Target, an Mth938-like domain-containing protein from Alphaproteobacteria: MDVTPRISSDSKVIQAYKGGKFKVSGEDFSGGVMVFPTDVKPWSAAENINQLTEEDFAPILAAKDDFEVLLIGTGADFAFLDPKLKAFLQKNGITPELMNTGAACRTFNVLLSEGRKVCAAMLPA

Starting binder, a nanobody (VHH) of 121 residues: QVQLQESGGGLVQAGGSLRLSCAASGRTPSLFRAGWFRQAPGTEREFVAAIYVIVGSTYYADSVKGRFTISIDKAKNTVYLQMNSLKPEDTAVYYCAAKVLSPDGKLSYYWGQGTQVTVSS

Predicted starting complex, target first:
Amino acid sequence: MDVTPRISSDSKVIQAYKGGKFKVSGEDFSGGVMVFPTDVKPWSAAENINQLTEEDFAPILAAKDDFEVLLIGTGADFAFLDPKLKAFLQKNGITPELMNTGAACRTFNVLLSEGRKVCAAMLPA
Amino acid sequence: QVQLQESGGGLVQAGGSLRLSCAASGRTPSLFRAGWFRQAPGTEREFVAAIYVIVGSTYYADSVKGRFTISIDKAKNTVYLQMNSLKPEDTAVYYCAAKVLSPDGKLSYYWGQGTQVTVSS
């Protein structure tokens, strides 16, 4: 059992993601959440991916230099992002990786344990 | 530098099966996402299936769900597409695609050269 020594005390770890809630480094969030390498904030009031807009991504774009990979947790089940919204992100230098919210949480934690800088913007499962 | 090589295409009758393989080679390929796209003549390339290698999460286009299965052999860095219950509309060139996470944190995209699948009625 190897624990990566690269995880700093400031890093945000996703601990739970059930019942429309998240637990991130001991703190509870209801609804969507944006998890950055060392910060966590509520995200979008959207309940599903079709309700997202360009404005929901503004804080992520403002922080784009702080992470290498953007994960989008699409809720309980995988869903595609609106092609126009995906193109908007790509025009602004971000290519998102879409997966269901559970997979996004697990992928975030693995990448964090490998010393990578990752942002996860997640709809509740 | 990563190279992707597809194999396993060919001619098959409707209702038949094929298994495509995509071998990733290179100095130290760490696959992040691997998948399959297809393109029939006169159409745009369309998504078929993908796998996020880290956690094994898979997803499929609606047109192939329940008939196609994507998998990976991490030890061989080889991605497979098992195609069952093939239909004439599955006829296309199938392309392997991969995102590789480099040691410096960048995601790089790679495409194979494609393999033809032809499903006769």
């Amino acid at each position: 059992m190897d624990v990566t020594p690269r995880i700093s005390s400031d890093s945000k770890v996703i601990q739970a993601y059930k019942g429309g809630k998240f637990k991130v480094s001991g703190e509870d969030f209801s609804g969507g959440v944006m998890v950055f390498p060392t910060d966590v904030k509520p995200w979008s009031a959207a309940e599903n991916i079709n309700q997202l807009t360009e404005e929901d991504f503004a804080p992520i774009l403002a922080a784009k230099d702080d992470f290498e990979v953007l994960l989008i947790g699409t809720g309980a089940d995988f869903a595609f992002l609106d092609p126009k919204l995906k193109a908007f992100l790509q025009k602004n230098g971000i290519t998102p990786e879409l997966m269901n919210t559970g997979a996004a949480c697990r992928t975030f934690n693995v990448l964090l344990s490998e010393g990578r800088k990752v942002c996860a913007a997640m709809l509740p499962a | 530098q990563v190279q992707l090589q597809e194999s396993g295409g060919g001619l098959v009758q409707a209702g038949g099966s094929l298994r495509l393989s995509c071998a990733a080679s290179g100095r130290t390929p760490s696959l992040f996402r691997a998948g399959w796209f297809r393109q029939a003549p006169g159409t745009e390339r369309e998504f078929v299936a993908a796998i996020y290698v880290i956690v094994g999460s898979t997803y499929y286009a609606d047109s192939v769900k329940g008939r196609f299965t994507i998998s990976i052999d991490k030890a061989k860095n080889t991605v497979y597409l098992q195609m069952n219950s093939l239909k004439p509309e599955d006829t296309a060139v199938y392309y392997c695609a991969a995102k590789v996470l480099s040691p410096d944190g960048k995601l790089s995209y790679y495409w194979g050269q494609g393999t033809q699948v032809t499903v006769s009625s």

Residues are numbered sequentially along each chain, not by an antibody scheme. Every structure and binding outcome described here was computed, and none was measured.

The site on the target combined a helical face (A103, R106, T107, V110 and L111), strands bearing V69, L71, E97, L98 and M99, and loops bearing E68, F78, F80, N100 and R116. In the starting model, the binder surrounded the target's acidic E97: R33 of CDR1 and K99 of CDR3 formed salt bridges with it, Y52 of CDR2 hydrogen-bonded to it, and F32 lay against it. The binder's I54 and V55 rested on the helical face, while its F47 and Y59 met the target's F80 and F78, respectively. In CDR3, L101 and S102 engaged target R116, and L107 touched target V69.

Each mutant was made from the baseline, the best design up to that point, and compared with it. The starting nanobody was the first baseline.

## Mutant 1: F32Y

F32Y, in CDR1, was predicted to impair binding severely. The binder's phenylalanine had lain against target E97, but with tyrosine the complex could not be modelled reliably. The mutation added only a hydroxyl, which needs both room and a hydrogen-bonding partner. It may have found neither in surroundings that included the target's nonpolar L71, M99 and L111. F32 was retained.

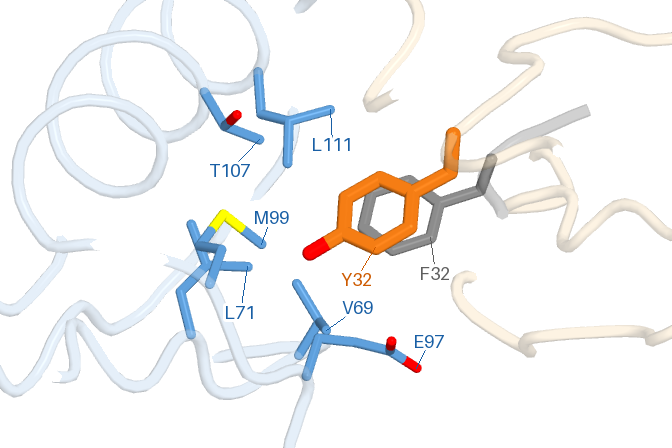
F32Y beside target V69, L71, E97, M99, T107 and L111, with the old side chain in gray, the new one in orange and target residues in blue. Only one of the repeated predictions is pictured each time, with dashes for its possible hydrogen bonds; only those that persist from model to model count as bonds in the text.

## Mutant 2: D104L

D104L, in CDR3, left predicted binding essentially unchanged. The aspartate had only grazed target E68 and R116, and the leucine made no consistent contact with the target. A hydrophobic side chain pays off when it buries surface, and this position seemed to offer little to bury. The mutation was not kept.

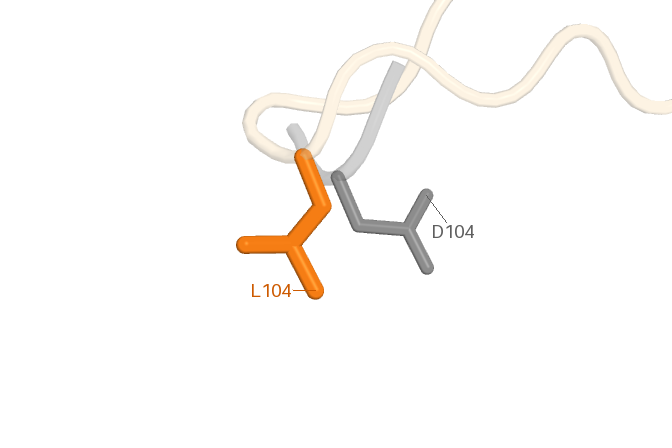
D104L, with no target residue near enough to be drawn.

## Mutant 3: L101W

The CDR3 mutant L101W came out far behind in the prediction. Leucine had rested against target R116, whose long side chain offers a nonpolar stretch below its charged tip. Tryptophan can stack well on arginine, yet this mutant yielded no trustworthy arrangement of the complex. The large, rigid ring may simply have exceeded the available space, and L101 stayed.

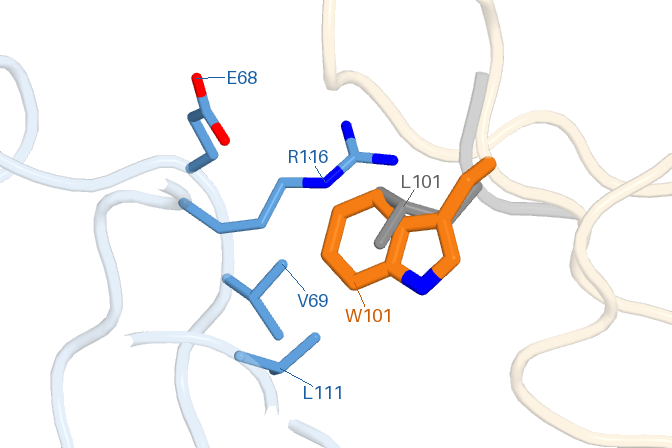
L101W laid onto the earlier design's pose, with target E68, V69, L111 and R116.

## Mutant 4: Y52V

Y52V, in CDR2, was predicted to improve binding. The tyrosine had hydrogen-bonded to target E97 and the backbone of L98, and had lain across E97, L98 and M99. Valine kept only the contact with M99.

Other binder residues made up for the loss. R33 took over hydrogen bonding to the L98 backbone, and both F32 and V55 gained contact with target T107. A plausible reading is that the smaller side chain let its neighbors settle closer, so a residue rich in contacts was not necessarily the best fit. Y52V became the baseline.

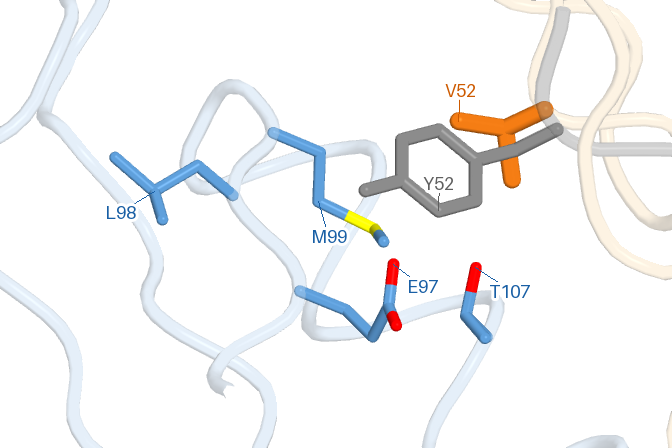
Y52V with target E97, L98, M99 and T107.

## Mutant 5: R33N

R33N, in CDR1, gave a poorer predicted binder than the Y52V baseline. Arginine had supplied a salt bridge to target E97 and a hydrogen bond to the L98 backbone, whereas the shorter, neutral asparagine scarcely reached E97. A new contact between binder L101 and target V69 did not compensate. Both length and positive charge probably mattered here, and R33 was retained.

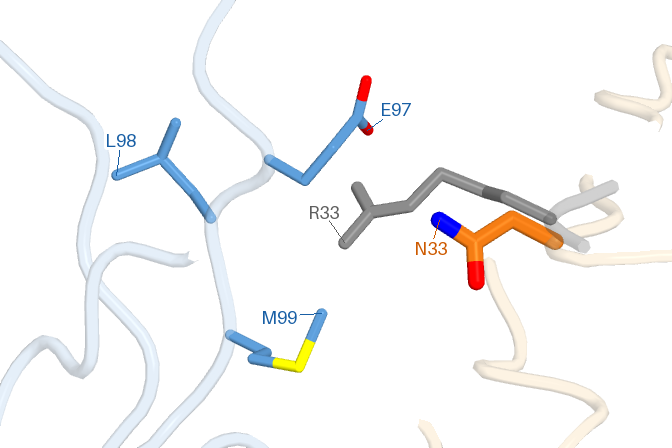
R33N with target E97, L98 and M99.

## Mutant 6: V55Y

V55Y, in CDR2, was expected to hurt binding badly. Valine had sat against R106 and T107 on the target's helical face, and with tyrosine no dependable binding pose emerged. A helix backbone has little give, so a large ring in place of a compact side chain may have held the loop away from the surface. The baseline kept V55.

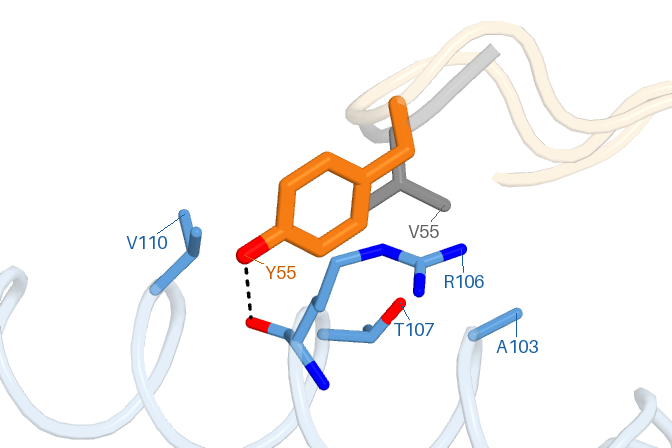
V55Y with target A103, R106, T107 and V110.

## Mutant 7: G105D

With G105D in CDR3, the design came out behind in the prediction. Glycine and aspartate both made only glancing contact with target E68 and R116, so the new charge earned no salt bridge. Elsewhere, binder I54 gained contact with target T107 and binder Y59 hydrogen-bonded to target N100, which left the contacts a poor guide to the result. Repulsion from E68, or the loss of a backbone shape that glycine permits, could have been responsible. G105 stayed.

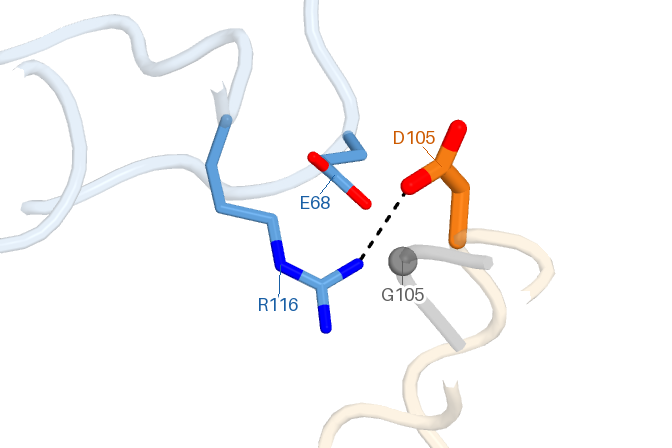
G105D with target E68 and R116.

## Mutant 8: P103Q

P103Q, also in CDR3, made no appreciable difference to predicted binding. Glutamine brushed target R116 as lightly as proline had, and a new contact between binder I54 and target T107 brought no net advantage. The proline ring did not appear essential, but a neutral polar replacement offered nothing extra. The baseline was unchanged.

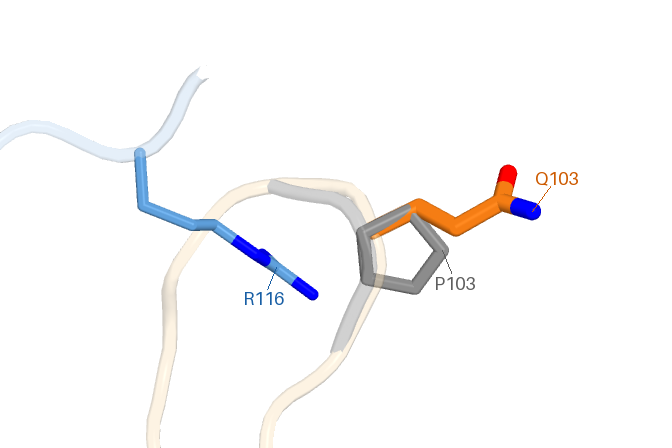
P103Q with target R116.

## Mutant 9: V55M

The CDR2 mutant V55M was a much poorer predicted binder. In place of valine's fit against target R106 and T107, there was no credible model of the complex. Methionine is hydrophobic and flexible, but it reaches well beyond valine. Together with V55Y, this suggested a limit on side-chain size rather than a problem peculiar to aromatic rings. The mutation was dropped.

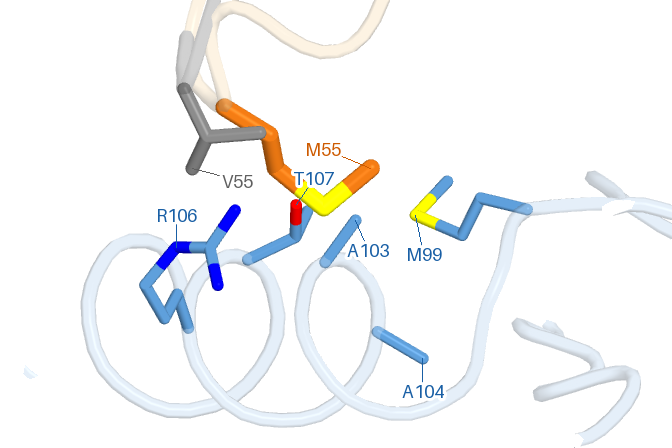
V55M laid onto the earlier design's pose, with target M99, A103, A104, R106 and T107.

## Mutant 10: F32Y

F32Y, this time on the Y52V baseline, again fell far behind in the prediction. The binder's phenylalanine now touched target T107 as well as E97, and tyrosine once more left the pose unresolved. A mutation can behave differently after its neighbors change, but shrinking position 52 had apparently made no place for this hydroxyl. F32 remained.

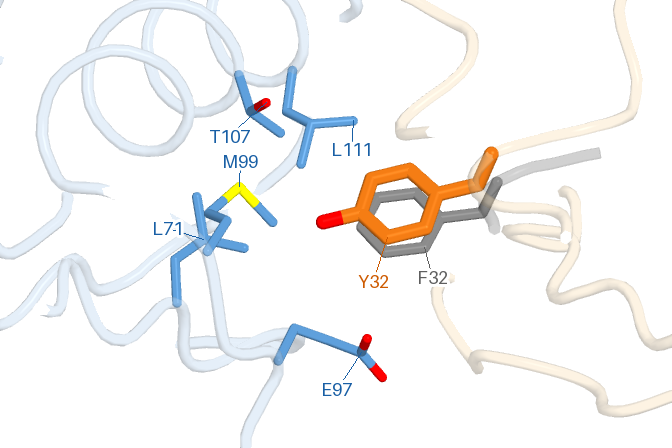
F32Y with target L71, E97, M99, T107 and L111.

## Mutant 11: V55I

V55I was predicted to impair binding, though less than the earlier mutations at this CDR2 position. Isoleucine kept the contact with target R106 but exchanged T107 for A103. New contacts from binder I54 to target T107 and from binder L101 to target V69 did not offset the change. Even one extra carbon seemed enough to disturb the fit against the helix, so V55 stayed.

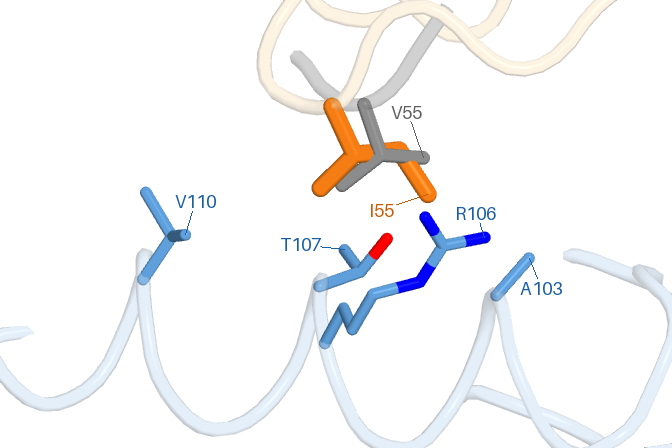
V55I with target A103, R106, T107 and V110.

## Mutant 12: P103E

P103E, in CDR3, was expected to hurt binding. Although glutamate could in principle pair with target R116, it only skimmed that residue, as proline had, so the contacts did not explain the loss. Because the similarly sized glutamine had been tolerated, the negative charge was the likelier cause. As with G105D, an acid placed near an arginine did not guarantee a salt bridge. The mutation was discarded.

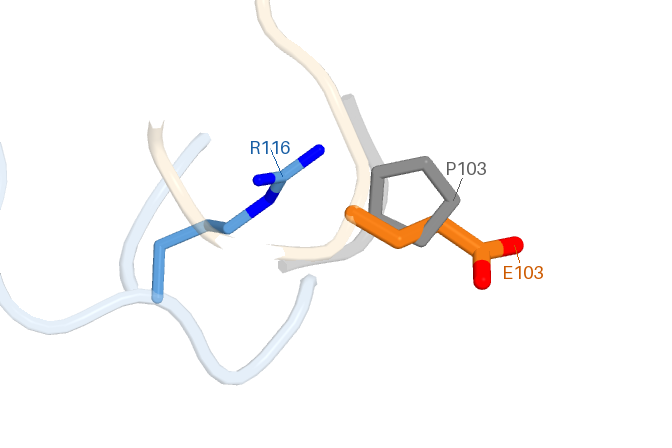
P103E with target R116.

## Mutant 13: V52H

V52H, in CDR2, came out behind the baseline in the prediction. Valine had rested on target M99, whereas histidine hydrogen-bonded to target E114 in a different binding pose. That bond therefore belonged to another arrangement and was not an addition to the existing interface. With valine ahead of both tyrosine and histidine, the position appeared to suit a small nonpolar group better than a polar ring. V52 was kept.

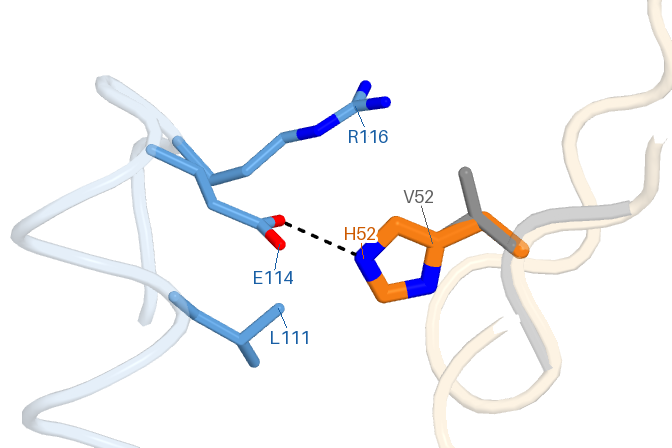
V52H with target L111, E114 and R116, the old binder laid onto the new pose.

## Mutant 14: I54A

Trimming CDR2 with I54A produced a poorer predicted binder. Isoleucine had covered target V110 and L111, while alanine made only faint contact with V110. The neighboring V55 also lost its contact with target T107, although binder L101 gained one with target V69. Smaller was thus no general rule for this loop: position 54 probably needed its bulk to bury the hydrophobic patch on the helix. I54 was retained.

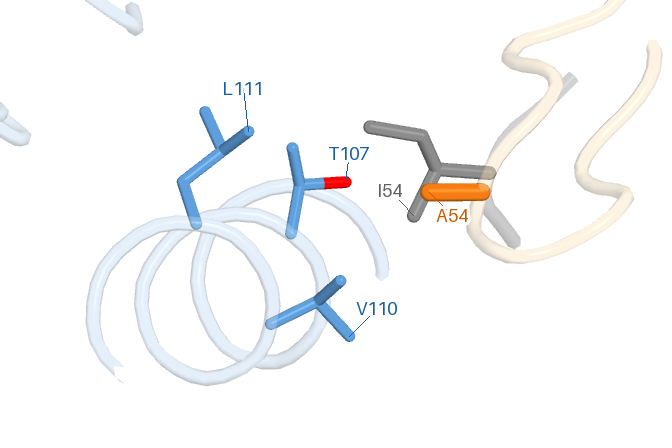
I54A with target T107, V110 and L111.

## Mutant 15: L107M

L107M, in CDR3, was expected to help binding. In the baseline, leucine lay against target E97, and methionine did the same. The differences arose elsewhere: binder I54 gained contact with target T107, and binder L101 gained both contact with target V69 and a backbone hydrogen bond to target R116.

The unbranched, more flexible methionine may have let CDR3 seat more closely. However, the T107 and V69 contacts had also appeared in mutants that fell behind, so they could not explain the gain alone. Y52V/L107M became the baseline.

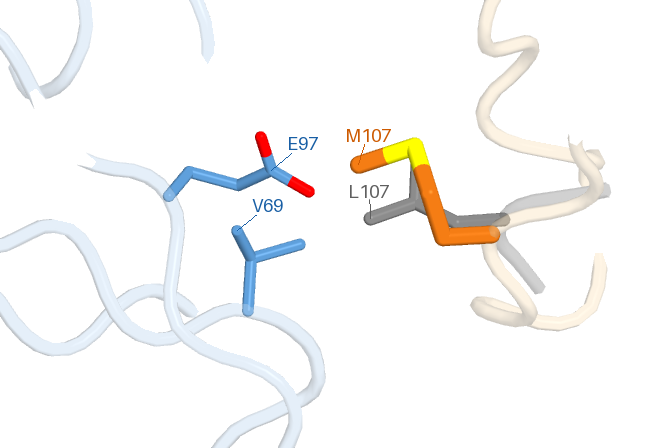
L107M with target V69 and E97.

## Mutant 16: S57A

S57A, in CDR2, came out ahead in the prediction. Serine had hydrogen-bonded to target R106, while alanine gave up that bond and lay only lightly against target N100 and A103. These contacts did not account for the improvement. A hydroxyl must shed water to bond across an interface, so its net contribution may have been small, and removing it may have freed nearby groups to fit better. S57A was carried forward.

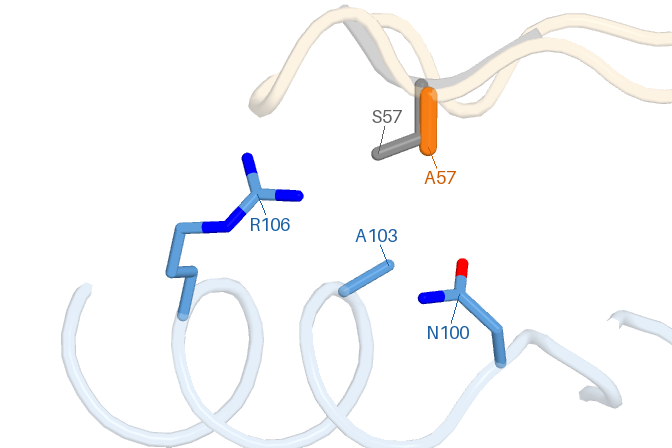
S57A with target N100, A103 and R106.

## The resulting design

The best design overall was Y52V/S57A/L107M, a far better predicted binder than the starting nanobody, with a confidently modelled interface.

Its sequence: QVQLQESGGGLVQAGGSLRLSCAASGRTPSLFRAGWFRQAPGTEREFVAAIVVIVGATYYADSVKGRFTISIDKAKNTVYLQMNSLKPEDTAVYYCAAKVLSPDGKMSYYWGQGTQVTVSS

In this model, target R106 hydrogen-bonded to the backbone of binder V55. Binder Y59 lay against target F78, M99 and N100 and hydrogen-bonded to N100, while the backbones of binder L101, S102 and P103 all bonded to target R116.

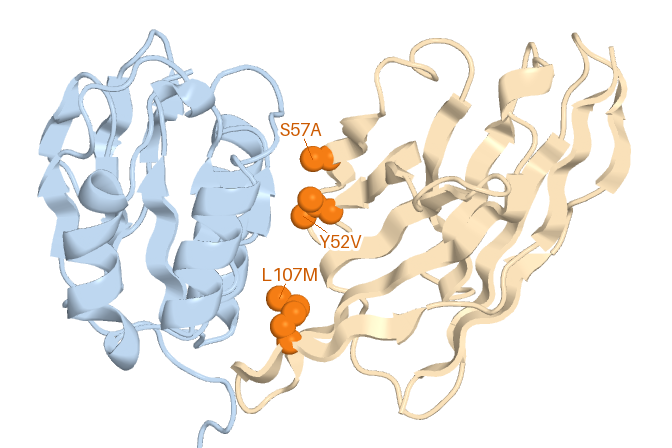
The whole final complex, with the target in pale blue, the binder in pale orange and the side chains that differ from the start as orange spheres.

## What the target wanted from a binder

Around target E97, the predictions favored a long, positive arginine at binder position 33, a phenylalanine with no added hydroxyl at 32, and methionine over leucine at 107. Along target M99 and the helical face, they favored nonpolar side chains of closely matched size: valine at 52, the larger isoleucine at 54, nothing bigger than valine at 55, and alanine over serine at 57. Near target V69 and R116, leucine at 101 was preferred to tryptophan, and the hydrogen bonds to R116 came from the CDR3 backbone. The binder's K99 salt bridge and aromatic F47 and Y59 also carried the modelled interface, but were never varied.

The predictions argued against enlarging positions 32, 55 and 101, placing a polar ring at 52, cutting back 33 or 54, and adding acids at 103 or 105. Overall, they favored a close fit of compact nonpolar groups around a charge-paired E97, even at the cost of individual side-chain hydrogen bonds.